Interviewer: The target is the bacterial peroxiredoxin OsmC: MEKSGSAVWSGGLQDGKGNISTGSGVLDNVPYGFNARFEQGPGTNPEELIGAAHAACFTMALSGKLGEAGMRANALMTTAKVTLDKVDGEYAITAIHLNLIASIPGANRAAFEDAAMQAKLGCPVSKLLNARITLETRLDN

The starting design is an 80-residue minibinder: GGSSSSLSESEKRMEIEFIEAASAQLVAAINAAIASLEAMVEAAGGDDDDAKAMIRFLRRLRKRAAKERDKQIEEVEASS

Predicted starting complex, target first:
Amino acid sequence: MEKSGSAVWSGGLQDGKGNISTGSGVLDNVPYGFNARFEQGPGTNPEELIGAAHAACFTMALSGKLGEAGMRANALMTTAKVTLDKVDGEYAITAIHLNLIASIPGANRAAFEDAAMQAKLGCPVSKLLNARITLETRLDN
Amino acid sequence: GGSSSSLSESEKRMEIEFIEAASAQLVAAINAAIASLEAMVEAAGGDDDDAKAMIRFLRRLRKRAAKERDKQIEEVEASS
């Protein structure tokens, strides 16, 4: 039950506006609309939602791997760029690029990079998406 | 056991909880996207083939997410 998504819409298709929420509160009344679906305007779209879920999964996995290596981040900021293509009339995710900016005072760079690679490969959403996933990192230690 | 030194069992529980949380967050995002797209299709009188294709993709992804969650949990439980 707590794993729900919902939407509210008012107005017509092109001049209306909608908002989406999740039962967990991760999304809370976030704009979603016709223009955002296709043109990267205000609001969100399916690829951004999938990207946010993947970035969250990766960042949580990374926090765990860092802890196993004795590191605690001040901040982890991950963005996921999802490439969604139509192949023979059907949508597929063909690529995801993860960009991580991390602030971890005193971090060992090799250990950090290893933890980030493990999180990319091991997070549950990475395994699910069956897409080409690339990772770029920046560490402020 | 109730020993604090049962690290393998504790690690399994944490991993399962993480798998479930990650799956739930993805599914909630998918459900929200489907709901919005269904509203758009209805407002268009059913004449939005691209939105319908996206809904089909999202439904496939949701089904795959549930299957993958169960598989990953089973693999963790079987690991020791």
């Amino acid at each position: 039950m707590e794993k729900s998504g919902s939407a509210v819409w008012s107005g017509g298709l092109q001049d209306g506006k909608g908002n989406i929420s999740t039962g967990s509160g991760v999304l809370d009344n976030v704009p979603y609309g016709f223009n955002a679906r296709f043109e990267q305007g205000p609001g969100t779209n399916p690829e951004e939602l999938i990207g946010a879920a993947h970035a969250a999964c990766f960042t949580m996995a990374l926090s765990g791997k860092l802890g196993e290596a004795g590191m605690r981040a001040n901040a982890l900021m991950t963005t996921a760029k999802v490439t969604l293509d139509k192949v023979d009339g059907e949508y597929a995710i063909t690529a995801i690029h993860l960009n991580l900016i991390a602030s971890i005072p005193g971090a060992n760079r090799a250990a950090f990079e290893d933890a980030a690679m493990q999180a990319k490969l091991g997070c549950p959403v990475s395994k699910l998406l069956n897409a080409r996933i690339t990772l770029e990192t920046r560490l402020d230690n | 056991g109730g020993s604090s030194s049962s690290l393998s069992e504790s690690e399994k529980r944490m991993e399962i909880e993480f798998i479930e949380a990650a799956s739930a967050q993805l599914v909630a995002a998918i459900n929200a996207a489907i709901a919005s797209l269904e509203a758009m299709v209805e407002a268009a009188g059913g004449d939005d083939d691209d939105a319908k294709a996206m809904i089909r993709f999202l439904r496939r992804l949701r089904k795959r997410a549930a299957k993958e969650r169960d598989k990953q949990i089973e693999e963790v439980e079987a690991s020791s």

Where do they meet?

Designer: Two binder helices lie across a largely nonpolar stretch of the target, including P46, L49, I50, C57, P124 and L128. The second helix also reaches target Y91 and forms salt bridges with target R37, K86 and E90. All structures and changes in binding here are predictions, not measurements.

Interviewer: What happens with F18Y and A32Q together, in the first helix?

Designer: That mutant ranks far worse. Binder F18 rests against target C57, M60, A61 and P124, and binder A32 against target I20. The mutant cannot be placed reliably, so either the added hydroxyl or the longer glutamine could be responsible.

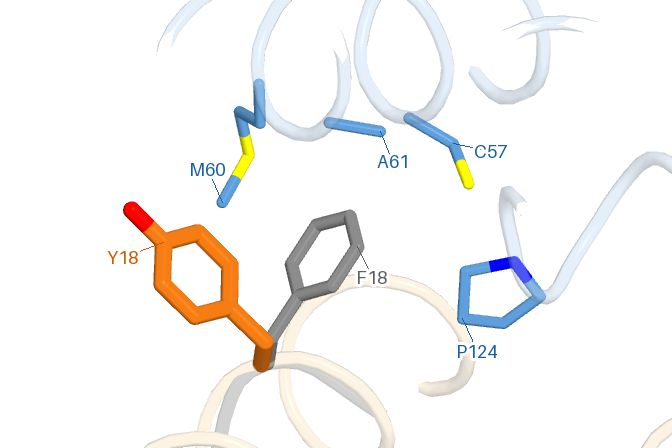
F18Y overlaid on the earlier pose near target C57, M60, A61 and P124, with the old side chain gray, the new one orange and target residues blue. Dashes in these pictures mark polar contacts in a single prediction; the text goes by what most predictions agree on, which may be fewer bonds.

Interviewer: And S23I, on the same helix?

Designer: It is a far better predicted binder and becomes the working design. Serine makes no lasting contact, whereas isoleucine meets target P124, probably covering the nonpolar ring as a small hydroxyl cannot. Binder L26 also gains target I50, while binder R64 stops packing against target L128.

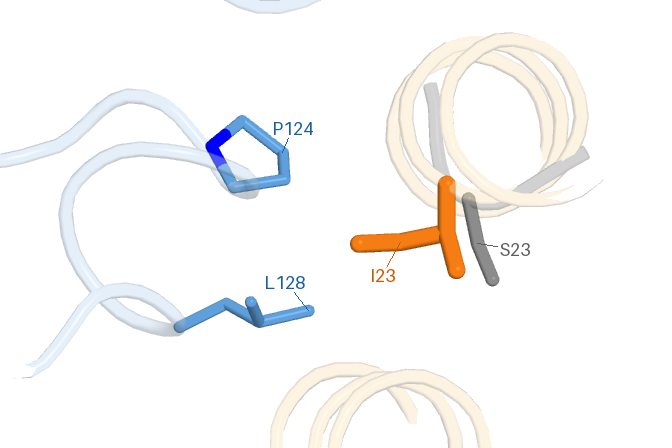
S23I with target P124 and L128.

Interviewer: What if that position then takes a charge, with I23E?

Designer: It is expected to hurt. Glutamate gives up the contact with target P124 and finds no replacement. Together with the serine result, that suggests a preference for a hydrophobic side chain, and I23 stays.

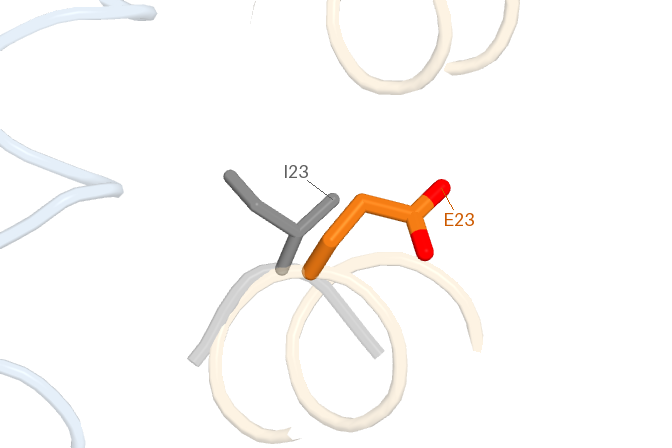
I23E, with the old binder overlaid on the new pose and no target residue near enough to draw.

Interviewer: How does S36F fare?

Designer: It ranks worse. Serine touches target Y32, and phenylalanine adds target A7, W9, I20 and G33. The wider contact doesn't explain the result, though the ring may fit awkwardly.

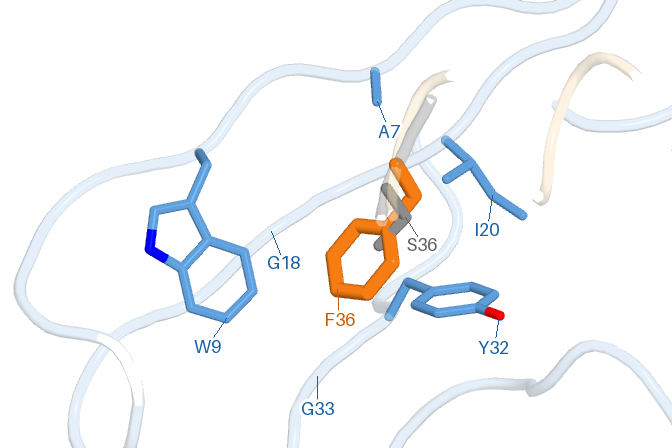
S36F among target A7, W9, I20, Y32 and G33.

Interviewer: What about L26H?

Designer: This is a far poorer predicted binder, with no dependable pose. Binder L26 sits among target I50, A53, V125 and L128. Those aliphatic side chains probably offer nothing to satisfy histidine's polar nitrogens.

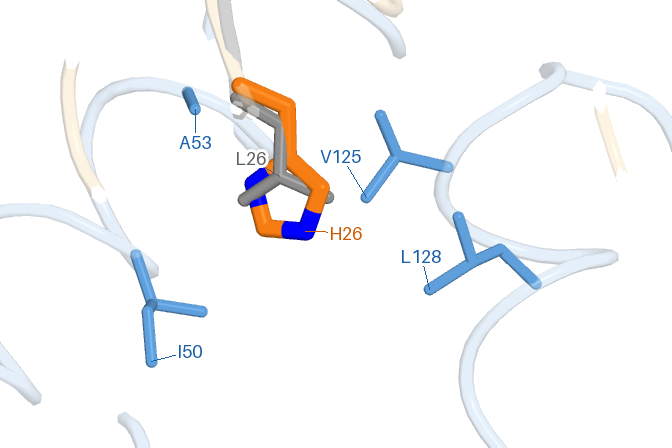
L26H overlaid on the earlier pose, with target I50, A53, V125 and L128.

Interviewer: What does A24W do?

Designer: It ranks worse than the working design. Alanine and tryptophan both touch only target K3, so the large ring gains no new partner. Why it costs something is unclear.

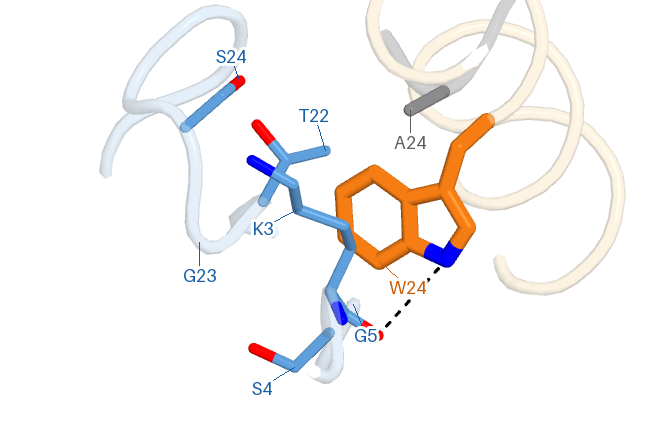
A24W near target K3, S4, G5 and T22.

Interviewer: And M40Q, late in the first helix?

Designer: The ranking is essentially unchanged, and the working design keeps methionine. Binder M40 lies against target W9, L13, Y32, G33 and R37, while glutamine holds none of them. New contacts, binder M14 with target F34 and binder E68 with target K127, may compensate, or this patch may contribute little.

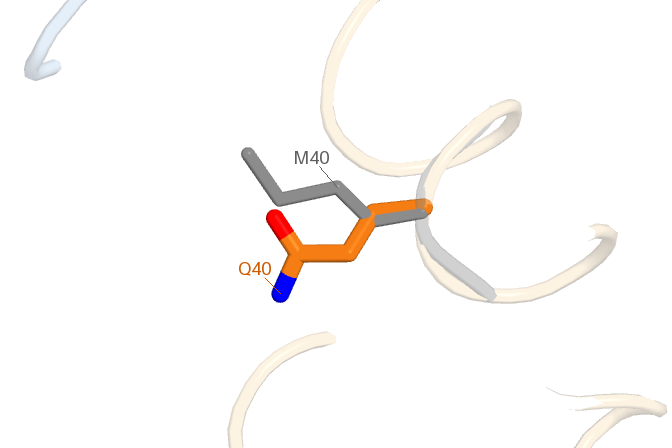
M40Q, with the old binder overlaid on the new pose and no target residue within drawing range.

Interviewer: In the second helix, what does F57R do?

Designer: It is expected to hurt badly. Binder F57 nestles against target L84, Y91, A92 and I93, and with arginine the binder's placement becomes uncertain. A charge is probably hard to accommodate on that hydrophobic strand surface.

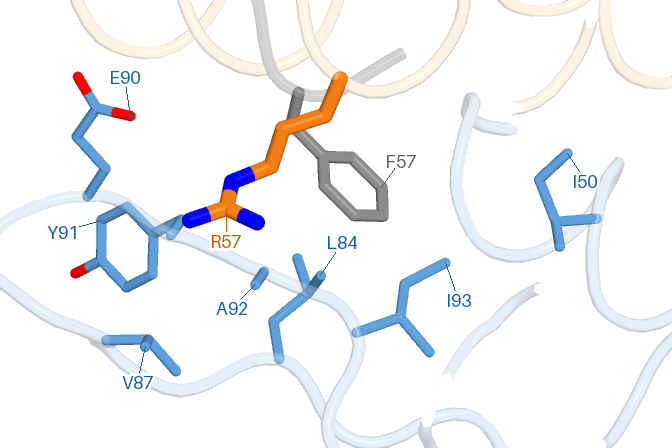
F57R with target I50, L84, Y91, A92 and I93.

Interviewer: And A65K, further along?

Designer: That mutant ranks far worse. Binder A65 sits against target L128, and the lysine version yields no trustworthy pose. I infer that this close approach leaves little room for a long, charged side chain.

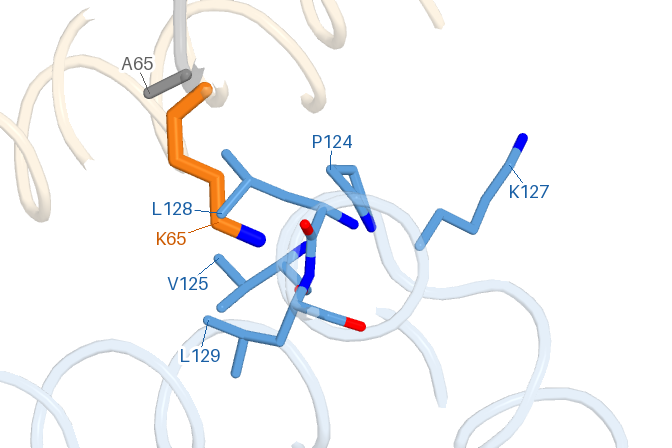
A65K overlaid on the earlier pose, near target P124, V125, K127, L128 and L129.

Interviewer: What about F18D combined with A32S?

Designer: The pair makes a poorer predicted binder. Aspartate loses phenylalanine's contacts with target M60, A61 and P124. Serine keeps target I20, adds target G5 and hydrogen-bonds to the backbone of target S21, while binder R64 again packs against target L128. Losing the ring may outweigh those gains, but the two mutations aren't separated.

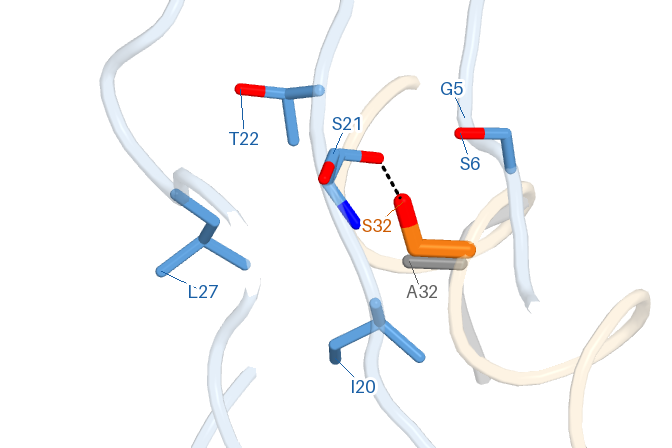
A32S with target G5, I20 and S21.

Interviewer: How does A29M compare?

Designer: It ranks better and joins I23 in the working design. Alanine reaches only target L49, while methionine also reaches target L27. Its flexible, nonpolar chain plausibly fills spare room beside these leucines.

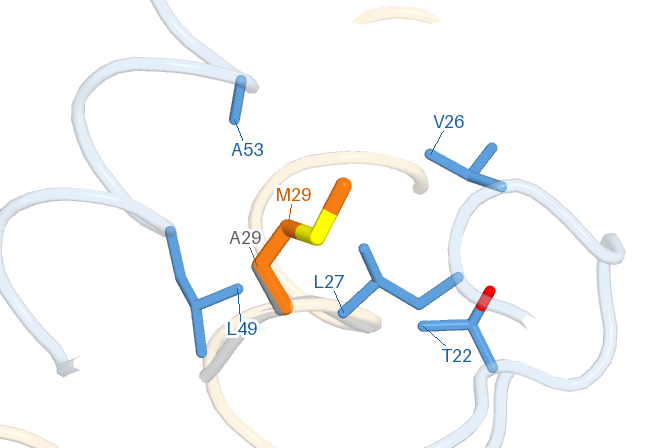
A29M with target L27, L49 and A53.

Interviewer: And A22W, also in the first helix?

Designer: Predicted binding is far poorer. Alanine fits against target C57 and P124. Tryptophan keeps C57 and reaches target A56 and M60, but loses P124. Binder M29 gains target A53 and binder L61 gains target L128, so the bulky ring may be shifting how the helices sit.

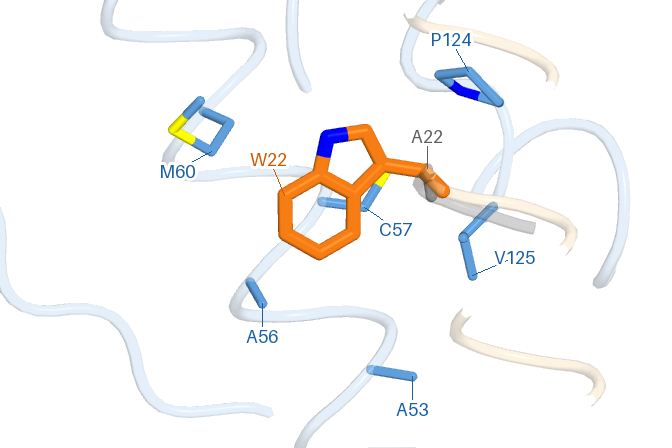
A22W with target A56, C57, M60 and P124.

Interviewer: What does F18W do by itself?

Designer: It is expected to hurt. Tryptophan touches the same target C57, M60, A61 and P124 as phenylalanine, and binder L26 picks up target V125. Those contacts don't account for the drop, though the smaller ring may match the surface more closely.

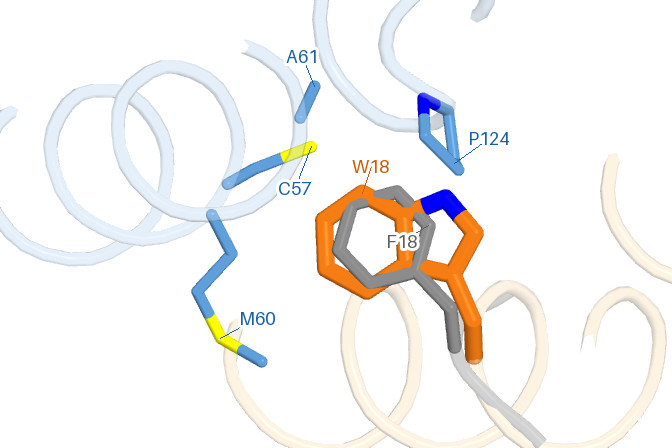
F18W with target C57, M60, A61 and P124.

Interviewer: What about Q72L, late in the second helix?

Designer: The mutant ranks worse. Binder Q72 hydrogen-bonds to the backbone of target P124 and lies against both P124 and target K127. Leucine retains only the nonpolar contact with P124, so the amide probably matters here.

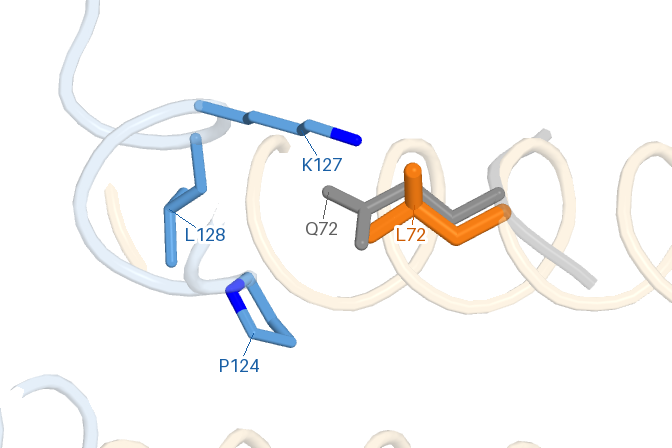
Q72L with target P124, K127 and L128.

Interviewer: And A21N together with A66P, one in each helix?

Designer: That is a better predicted binder, and both mutations are carried forward. Neither position holds a steady contact with the target, before or after. Elsewhere, binder L26 gains target V125, binder E68 gains target K127, and binder L61 trades target I50 for L128. Proline usually disturbs a helix and might adjust the fit, but neither mutation can be credited alone.

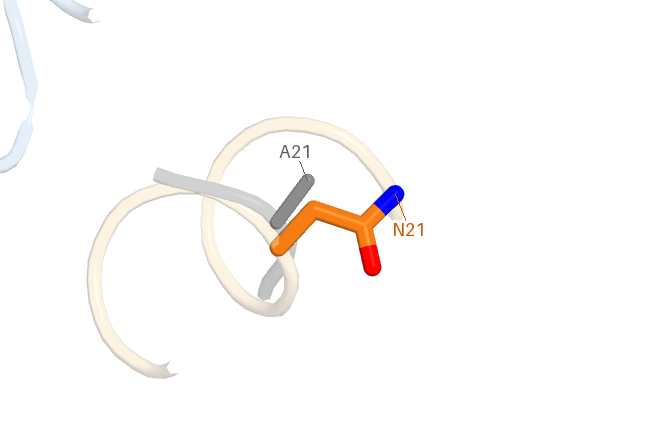
A21N, with no target residue close enough to show.

Interviewer: How does L58Y do?

Designer: It ranks worse. Leucine only grazes target I50, while tyrosine presses against target P46 and I50. Binder L37 moves from target R37 to P46, binder M40 gains target Y32, and binder D48 forms a salt bridge with target R37. These gains leave the decline unexplained, although crowding is possible.

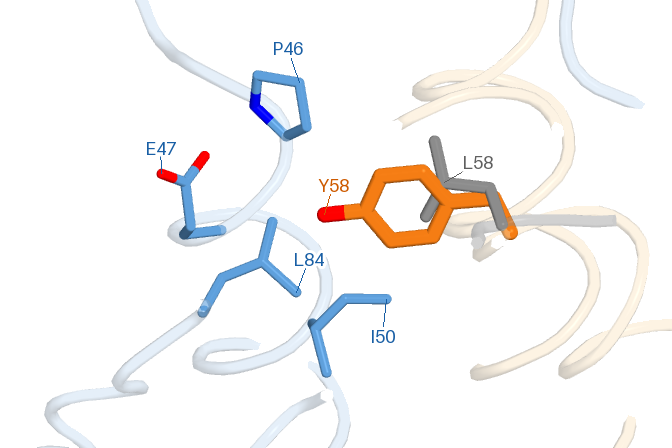
L58Y with target P46, E47, I50 and L84.

Interviewer: What about A44H with E68L?

Designer: Together they are expected to hurt. Binder A44 just brushes target L13, and histidine makes no lasting contact. Binder E68 touches target K127 and L128, whereas leucine keeps only L128. Binder M40 also loses target F34. An acid may suit the neighboring lysine, but either mutation could be the cause.

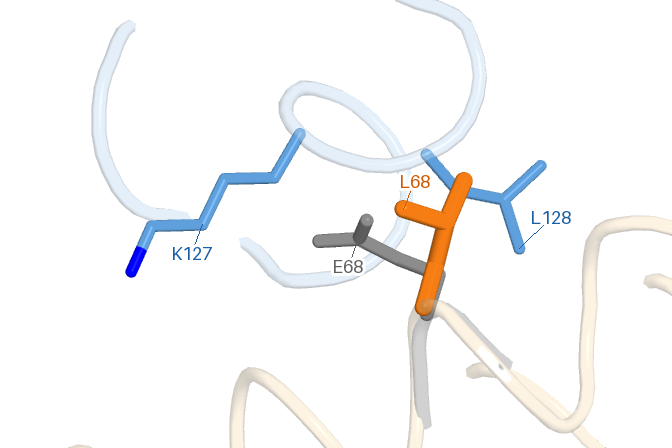
E68L with target K127 and L128.

Interviewer: Which design comes out best overall?

Designer: The one carrying A21N, S23I, A29M and A66P. It ranks far better than the start, and its interface is predicted with confidence.

Its sequence is: GGSSSSLSESEKRMEIEFIENAIAQLVAMINAAIASLEAMVEAAGGDDDDAKAMIRFLRRLRKRAPKERDKQIEEVEASS

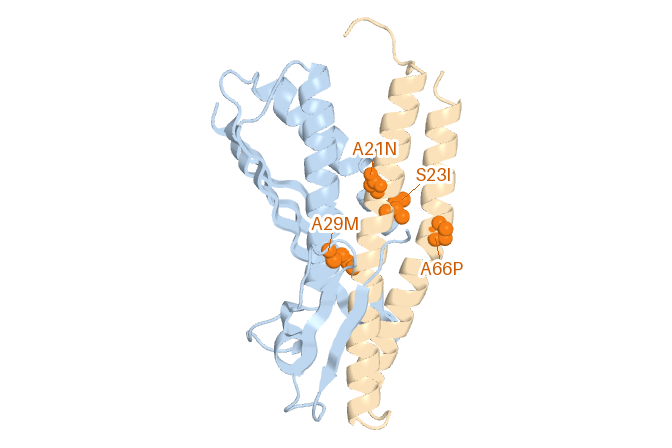
The final complex, with the target pale blue, the binder pale orange and side chains that differ from the start as orange spheres.

Interviewer: So what does this target want from a binder?

Designer: The predictions favor hydrophobic side chains of well-matched size. On the binder, that means I23 over target P124, L26 among target I50, A53, V125 and L128, and M29 beside target L27 and L49. They also favor phenylalanine at binder 18, against target M60 and A61, and at binder 57, against target L84, Y91 and I93. Binder 22 and 65 appear to need small residues, while binder 40 tolerates glutamine.

Among polar contacts, the predictions favor binder Q72 hydrogen-bonding to the target backbone. Salt bridges from binder D50 to target R37 and K86, and from binder R56 and R60 to target E90, persist, though no mutant tests them. Avoid polar or charged groups at binder 23, 26 and 57, and larger aromatic side chains at binder 18, 22, 24, 36 and 58, which rank worse even where they touch more of the target.